Redesigning a minibinder for a STAS domain-containing protein

The target was a STAS domain-containing protein from unclassified Acidobacteriota.

Target sequence: MTLQERLIEDVALIHISGRVTVNEGADVLGDRLRQLVEEGRTKLVLGFGDVPYVDSTALSVLLRARATLARRGGALKLLHVRGHVRELLEVTQLLRVFEAFDSDAEAVASFASPS

Starting minibinder sequence: SEEEEEEKRIKRLIRFFIEGIEAIAELIKEDPDEVKEIFGDPYKALRKMKSALKKLLRAASSREEREKILEKLREYAGGNSELIRELVRLLENQ

Co-folded model of the target and the binder:
Amino acid sequence: MTLQERLIEDVALIHISGRVTVNEGADVLGDRLRQLVEEGRTKLVLGFGDVPYVDSTALSVLLRARATLARRGGALKLLHVRGHVRELLEVTQLLRVFEAFDSDAEAVASFASPS
Amino acid sequence: SEEEEEEKRIKRLIRFFIEGIEAIAELIKEDPDEVKEIFGDPYKALRKMKSALKKLLRAASSREEREKILEKLREYAGGNSELIRELVRLLENQ
Repeated sequence: MTLQERLIEDVALIHISGRVTVNEGADVLGDRLRQLVEEGRTKLVLGFGDVPYVDSTALSVLLRARATLARRGGALKLLHVRGHVRELLEVTQLLRVFEAFDSDAEAVASFASPS
Repeated sequence: SEEEEEEKRIKRLIRFFIEGIEAIAELIKEDPDEVKEIFGDPYKALRKMKSALKKLLRAASSREEREKILEKLREYAGGNSELIRELVRLLENQ
């Protein structure tokens, strides 16, 4: 699993490539999200376009990061949620917990109009 | 066959449901205030999980398939978190 990050204004976009599981990637993702929050980032977008699979550990990482960012007046938003990852979030009723987008521009713009 | 394809779909849905319950159970154990932040209160979290399980059971084509799903969930509850055992127990008493 790899992460590629870019900054658009004050929004950090994190593109995830590969599986995110207890044995592979979940710890790395969790550590990086924690570091970004510690650095003062409050507006994060996670891109799932190249993520074929997540497990319960990855879901915990996402939920925990969401809660932490919400406490700090920010948000964790999702991008390109599809395939097995989308089905998992739908079946578990967790898709509604996050805002998900199909476009980088829409995800970034969503932070300018908090709802 | 249609029976084999249906069984594969149900196994996938059970696995997905278990993954979601495990994630929430872990969060409840480590930081219950985060559960409140995400869901509003613990009872709303339980109601959401109960609703998801009811949808899973309705996806089964027959009473026999629903019984197999419940049996599989009891097996997972035996080796999984206290929250999963509680959810299975609540749904069996519907």

All structures and changes in binding described here were computational predictions, and none was confirmed by measurement.

The first trial gave the binder threonine in place of Ala23, threonine in place of Lys48 and lysine in place of Ala52. The modelled interface deteriorated, and the starting design remained the current lead. Ala23 had rested against the target's Ser56 and Leu59, with a backbone hydrogen bond to Ser60, so a branched side chain may have crowded it. The variant had no reliable pose to test that idea.

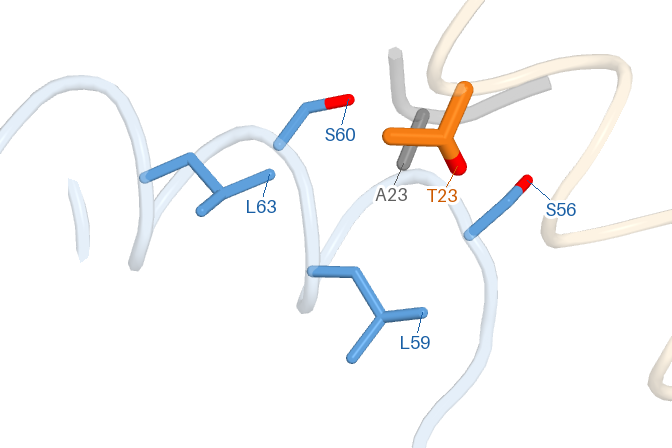
Threonine in place of Ala23 near target Ser56, Leu59 and Ser60, with the old side chain gray, the new one orange and target residues blue. Here and below, any dashes link polar atoms that lie close in one sampled model; the text counts only contacts that most of the models share.

The second trial combined histidine in place of Glu19, leucine in place of Ala23 and valine in place of Phe39. It was far inferior by the score and could not be placed confidently on the target. Glu19 had hydrogen-bonded to target Tyr53 and Ser56, and Phe39 had lain against target Leu94. Disturbing either, or enlarging position 23, could have been responsible.

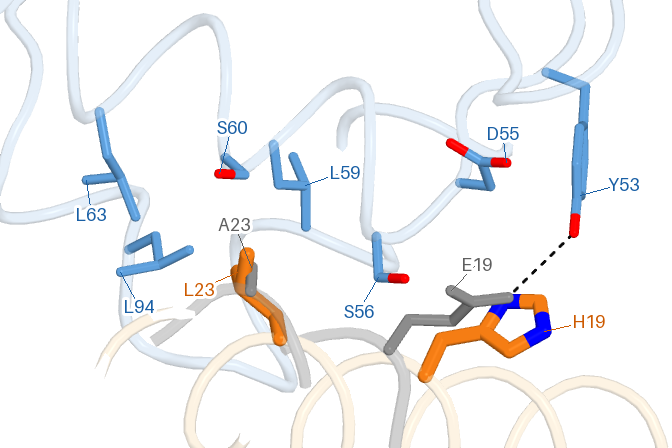
Leucine in place of Ala23 and histidine in place of Glu19, with target Tyr53, Asp55, Ser56 and Leu59.

Next came asparagine in place of Phe16, isoleucine in place of Glu19 and phenylalanine in place of Lys48. Together they were predicted to boost binding, and this variant became the current lead. On the first helix, Asn16 traded broad aromatic packing for a hydrogen bond to target His84, while Ile19 gave up hydrogen bonds but reached target Leu88. On the third helix, Lys48 had held a positive charge near target Arg96. Phe48 removed that likely repulsion and lay across target Gln93, Leu94, Arg96 and Val97. No substitution could be credited alone.

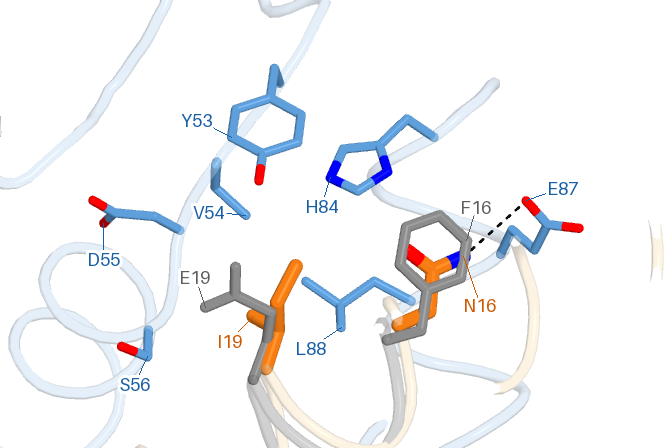
Isoleucine in place of Glu19 and asparagine in place of Phe16, with target Asp55, Ser56, His84 and Leu88.

Tyrosine in place of the binder's Glu22 left predicted binding about the same and was not kept. Both side chains only grazed target Ser56, suggesting that the position was too peripheral for a ring to help.

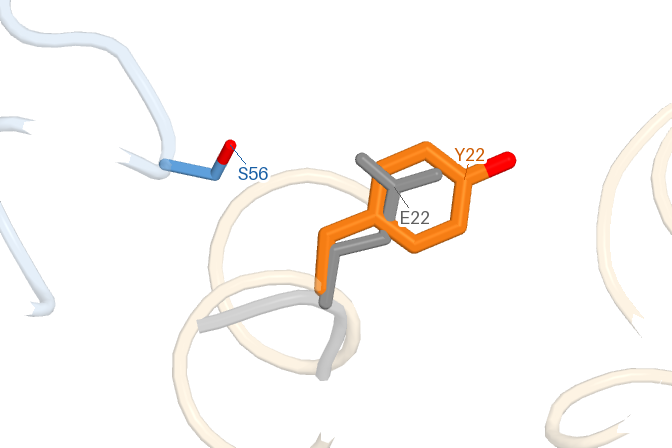
Tyrosine in place of Glu22, beside target Ser56.

The fifth trial introduced methionine in place of Leu27, tyrosine in place of Glu37 and tyrosine in place of Phe39. The result was inferior by the score. On the second helix, Tyr37 kept the packing against target Ala67, Ala70 and Arg71, and Tyr39 settled against target Val97. However, Met27 lacked leucine's contact with target Arg64, and the binder's Asp31 lost its salt bridge to that arginine. These losses may have outweighed the gains.

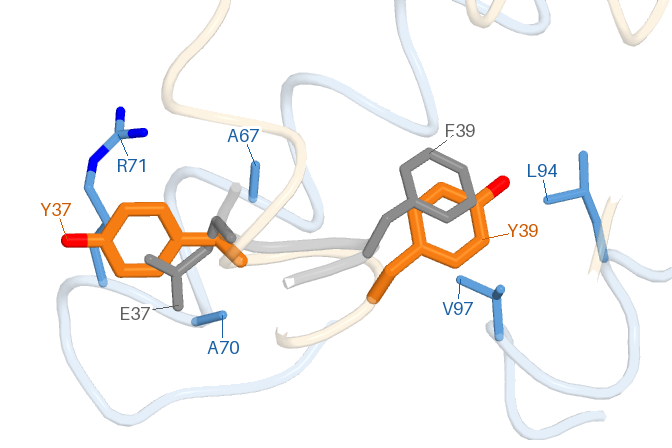
Tyrosines in place of Glu37 and Phe39, with target Ala67, Ala70, Arg71 and Val97.

With methionine in place of Gly20, glutamine in place of Ala23 and glutamine in place of Glu37, the modelled interface deteriorated sharply. No dependable pose emerged. Gly20 and Ala23 were small residues on the helix face turned toward target Leu59, and longer side chains there could have held the helix away.

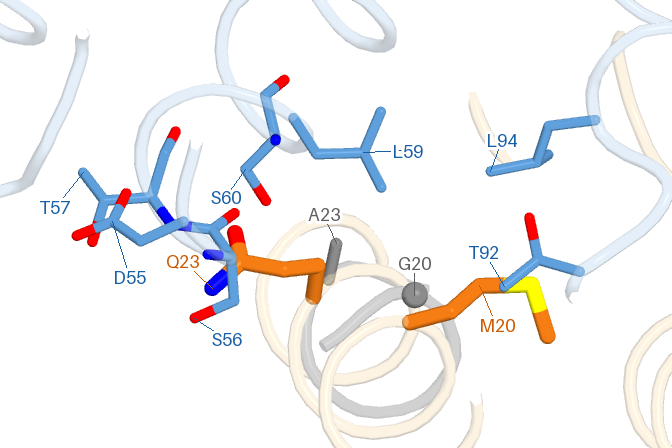
Glutamine in place of Ala23 and methionine in place of Gly20, laid onto the earlier design's pose near target Ser56, Leu59 and Thr92.

The seventh trial placed threonine in place of Ile38. Predicted binding hardly moved, and the current lead stayed. Isoleucine had touched target Leu63, Ala67 and Val97, whereas the smaller, more polar threonine retained only Val97. Some of that packing was apparently dispensable.

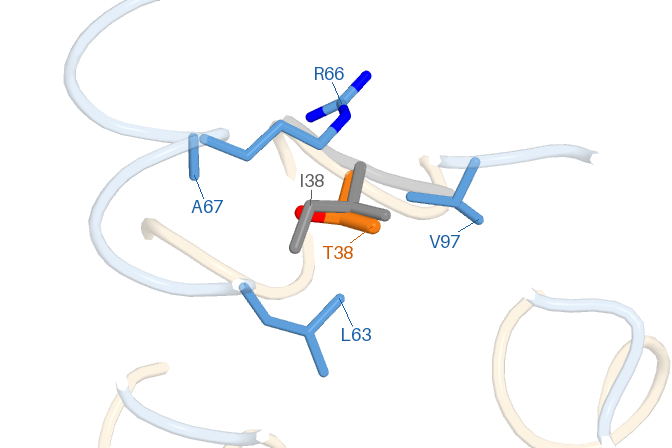
Threonine in place of Ile38, with target Leu63, Ala67 and Val97.

Glutamine in place of Arg12, valine in place of Ile38 and tyrosine in place of Phe39 were predicted to diminish binding greatly. Neutral Gln12 could not reproduce arginine's salt bridge to target Glu87, and the binder's Asp31 again lost its pairing with target Arg64. Val38 retained only target Val97, and Tyr39 barely reached the target. Since threonine had been tolerated at position 38 with similar contacts, the missing salt bridges were likelier causes.

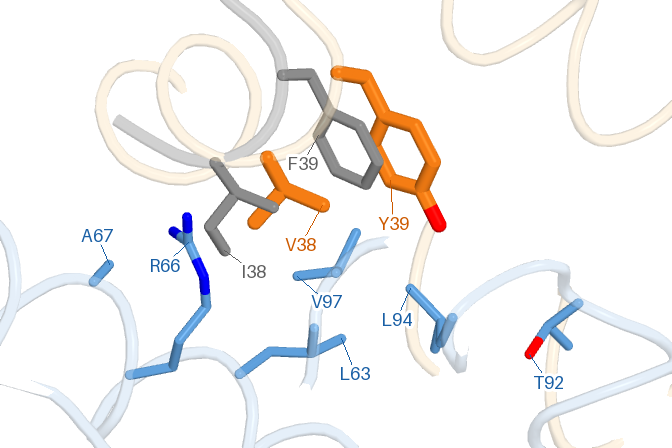
Valine in place of Ile38 and tyrosine in place of Phe39, with target Leu63, Ala67, Leu94 and Val97.

The ninth trial used histidine in place of Phe17, valine in place of Ile19 and serine in place of Ala23. It proved far inferior by the score, with an uncertain pose. Phe17 had packed on target Val91 and Ile19 on target Leu88, so more polar or shorter replacements may have weakened nonpolar contact. Serine is only slightly larger than alanine, making crowding a less convincing explanation here.

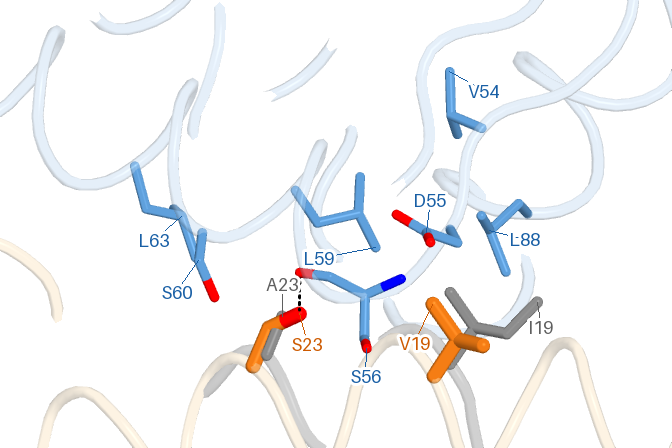
Valine in place of Ile19 and serine in place of Ala23, with target Ser56, Leu59, Ser60 and Leu88.

Arginine in place of Ala23, made alone, was predicted to diminish binding severely. The binder no longer had a well-defined placement. This isolated position 23 as sensitive: the snug site against target Ser56, Leu59 and Ser60 probably could not accommodate a long, charged side chain.

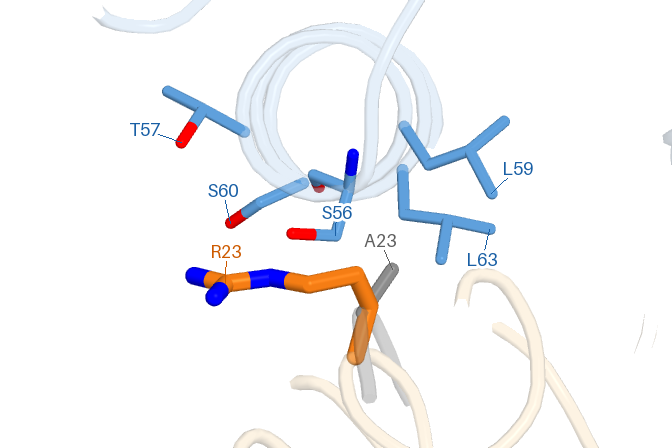
Arginine in place of Ala23, with target Ser56, Leu59 and Ser60.

The eleventh trial brought leucine in place of Phe39, tyrosine in place of Phe48 and leucine in place of Ala52. The modelled interface deteriorated. Tyr48 hydrogen-bonded to the backbone of target Thr92 but gave up phenylalanine's packing around target Leu94 and Val97, plausibly a poor exchange on a nonpolar patch. Leu39 made no lasting contact, and Leu52 touched target Thr92 and Gln93 just as alanine had.

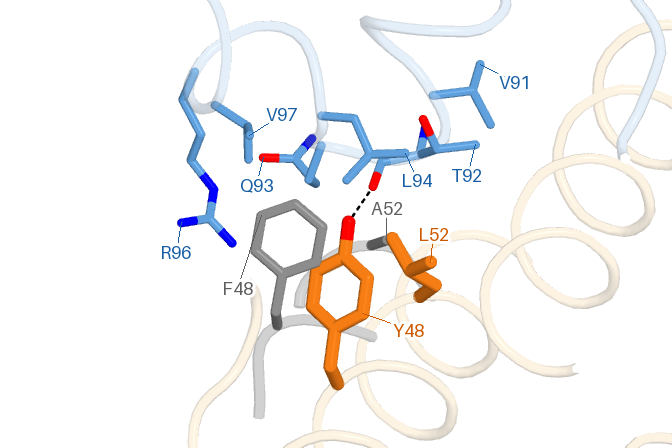
Tyrosine in place of Phe48 and leucine in place of Ala52, with target Thr92, Gln93, Leu94 and Val97.

Phenylalanine in place of Leu13, alanine in place of Glu37 and phenylalanine in place of Lys55 gave a design far inferior by the score. Phe13 gained packing on target Val91, but Ala37 fell short of the target surface around Arg71, and Phe55 lost lysine's contact with target Gln93. The binder's Phe48 also slipped off target Val97. The local gain seemed too small to offset such scattered losses.

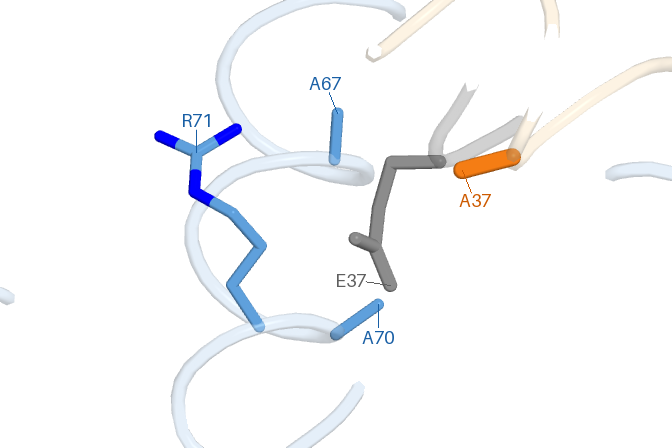
Alanine in place of Glu37, with target Ala67, Ala70 and Arg71.

The thirteenth trial joined phenylalanine in place of Leu13, arginine in place of Ala23 and threonine in place of Glu37. The modelled interface deteriorated badly, leaving no trustworthy pose. Arg23 had done the same by itself, so little could be learned about its companions.

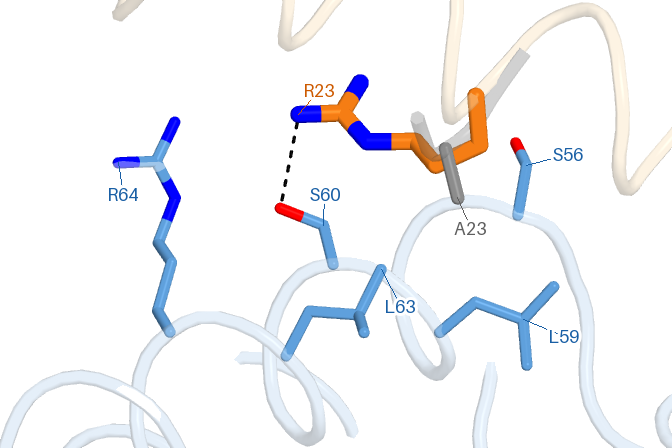
Arginine in place of Ala23, with target Ser56, Leu59, Ser60 and Arg64.

Tryptophan in place of Phe17 was superior by the score and was carried forward into the current lead. Surprisingly, the larger ring only brushed target Val91 and Thr92, where phenylalanine had packed on Val91. Nearby, the binder's Asn16 gained contact with target Val91 and its Met49 with target Thr92, while a backbone hydrogen bond to target Gln93 shifted from the binder's Ser51 to Phe48. The benefit may therefore have been indirect, arising from how neighbouring residues were seated.

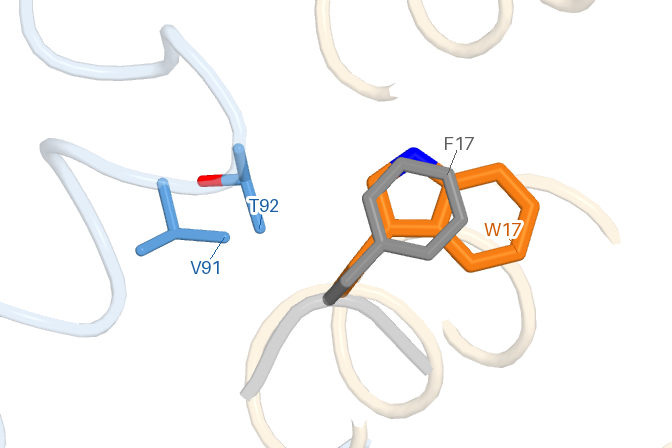
Tryptophan in place of Phe17, with target Val91 and Thr92.

The fifteenth trial made glutamine in place of Arg12, leucine in place of Glu37 and aspartate in place of Ala52. The set was predicted to diminish binding greatly. Leu37 still touched target Ala67 and Arg71, and Asp52 exchanged packing for a hydrogen bond to target Gln93. Gln12 again forfeited the salt bridge to target Glu87. Two large declines with that substitution suggested the charge mattered, although it was never tested alone.

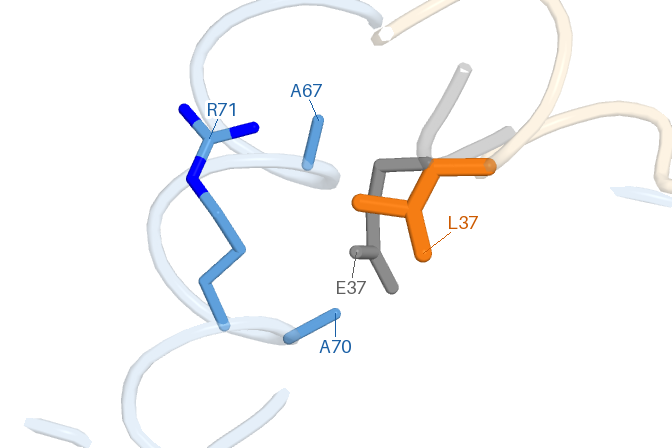
Leucine in place of Glu37, with target Ala67, Ala70 and Arg71.

With serine in place of Glu34, aspartate in place of Glu37 and asparagine in place of Ser51, the modelled interface improved, and the variant became the current lead. Glu34 had formed a salt bridge with target Arg71. Ser34 largely withdrew from the target, and Asp37 took over the pairing, perhaps with better geometry from its shorter side chain. Asn51 lost serine's hydrogen bond to target Gln93, and the binder's Glu26 lost a salt bridge to target Arg64, so the contacts did not fully explain the gain.

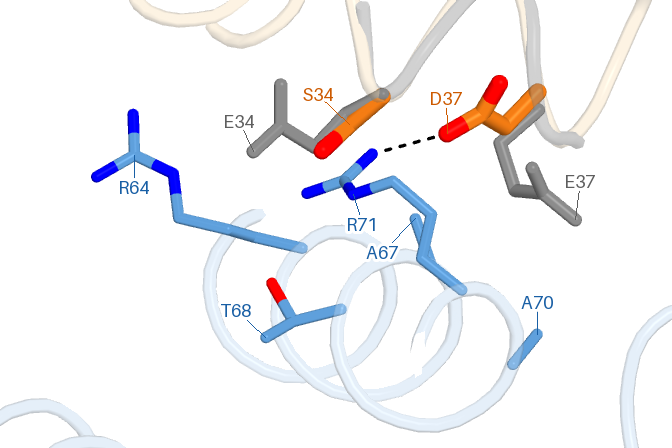
Serine in place of Glu34 and aspartate in place of Glu37, with target Arg64, Ala67 and Arg71.

The seventeenth trial put phenylalanine in place of Ile24, valine in place of the binder's Arg66 and serine in place of Glu75. It was inferior by the score. Phe24 reached target Leu63 and Leu94, which isoleucine had not steadily touched, but the binder's Met49 lost target Thr92 and its Ile38 lost target Arg66. The other substitutions lay on the fourth helix, without steady target contact before or after. The ring may have displaced its neighbours, or the distant changes may have unsettled the fold.

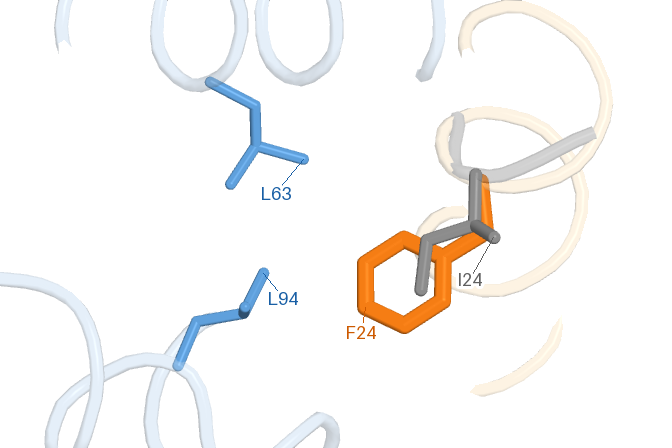
Phenylalanine in place of Ile24, with target Leu63 and Leu94.

The best design overall came from the sixteenth trial. It carried Asn16, Trp17, Ile19, Ser34, Asp37, Phe48 and Asn51, had a confidently modelled interface, and was far superior to the start by the score.

Final minibinder sequence: SEEEEEEKRIKRLIRNWIIGIEAIAELIKEDPDSVKDIFGDPYKALRFMKNALKKLLRAASSREEREKILEKLREYAGGNSELIRELVRLLENQ

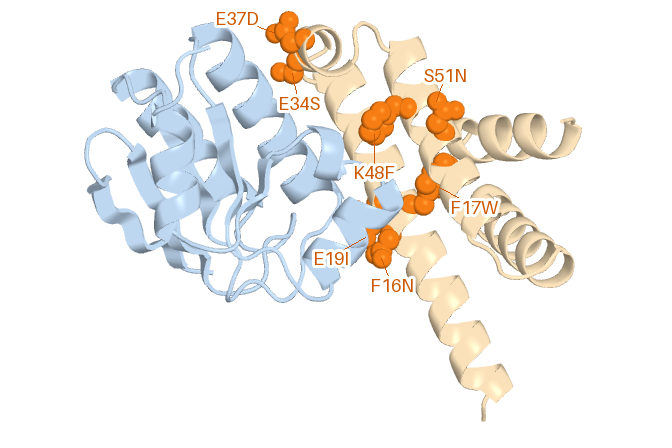
The final complex, with the target pale blue, the binder pale orange and side chains that differ from the start as orange spheres.

For this target, the predictions favored a close-fitting first helix with alanine at binder position 23, against target Ser56, Leu59 and Ser60. Every variant that replaced it lost a reliable pose, though only arginine was tried alone. They also favored nonpolar packing from the binder's Ile19 on target Leu88, Leu27 on target Leu63, and Phe48 on target Leu94 and Val97. Tryptophan was preferred to phenylalanine at binder position 17, beside a polar Asn16 that finally hydrogen-bonded to target Glu87.

Around that packing, the predictions favored complementary charges: the binder's Arg12 opposite target Glu87, Asp31 opposite target Arg64, and Asp37 opposite target Arg71. Binder positions 22 and 38 tolerated the single substitutions tried. The changes to avoid, mostly inferred from combined substitutions, were enlarging binder position 23, removing the charge at 12, and placing lysine or tyrosine at 48. New packing was not expected to help when established contacts were lost along with it.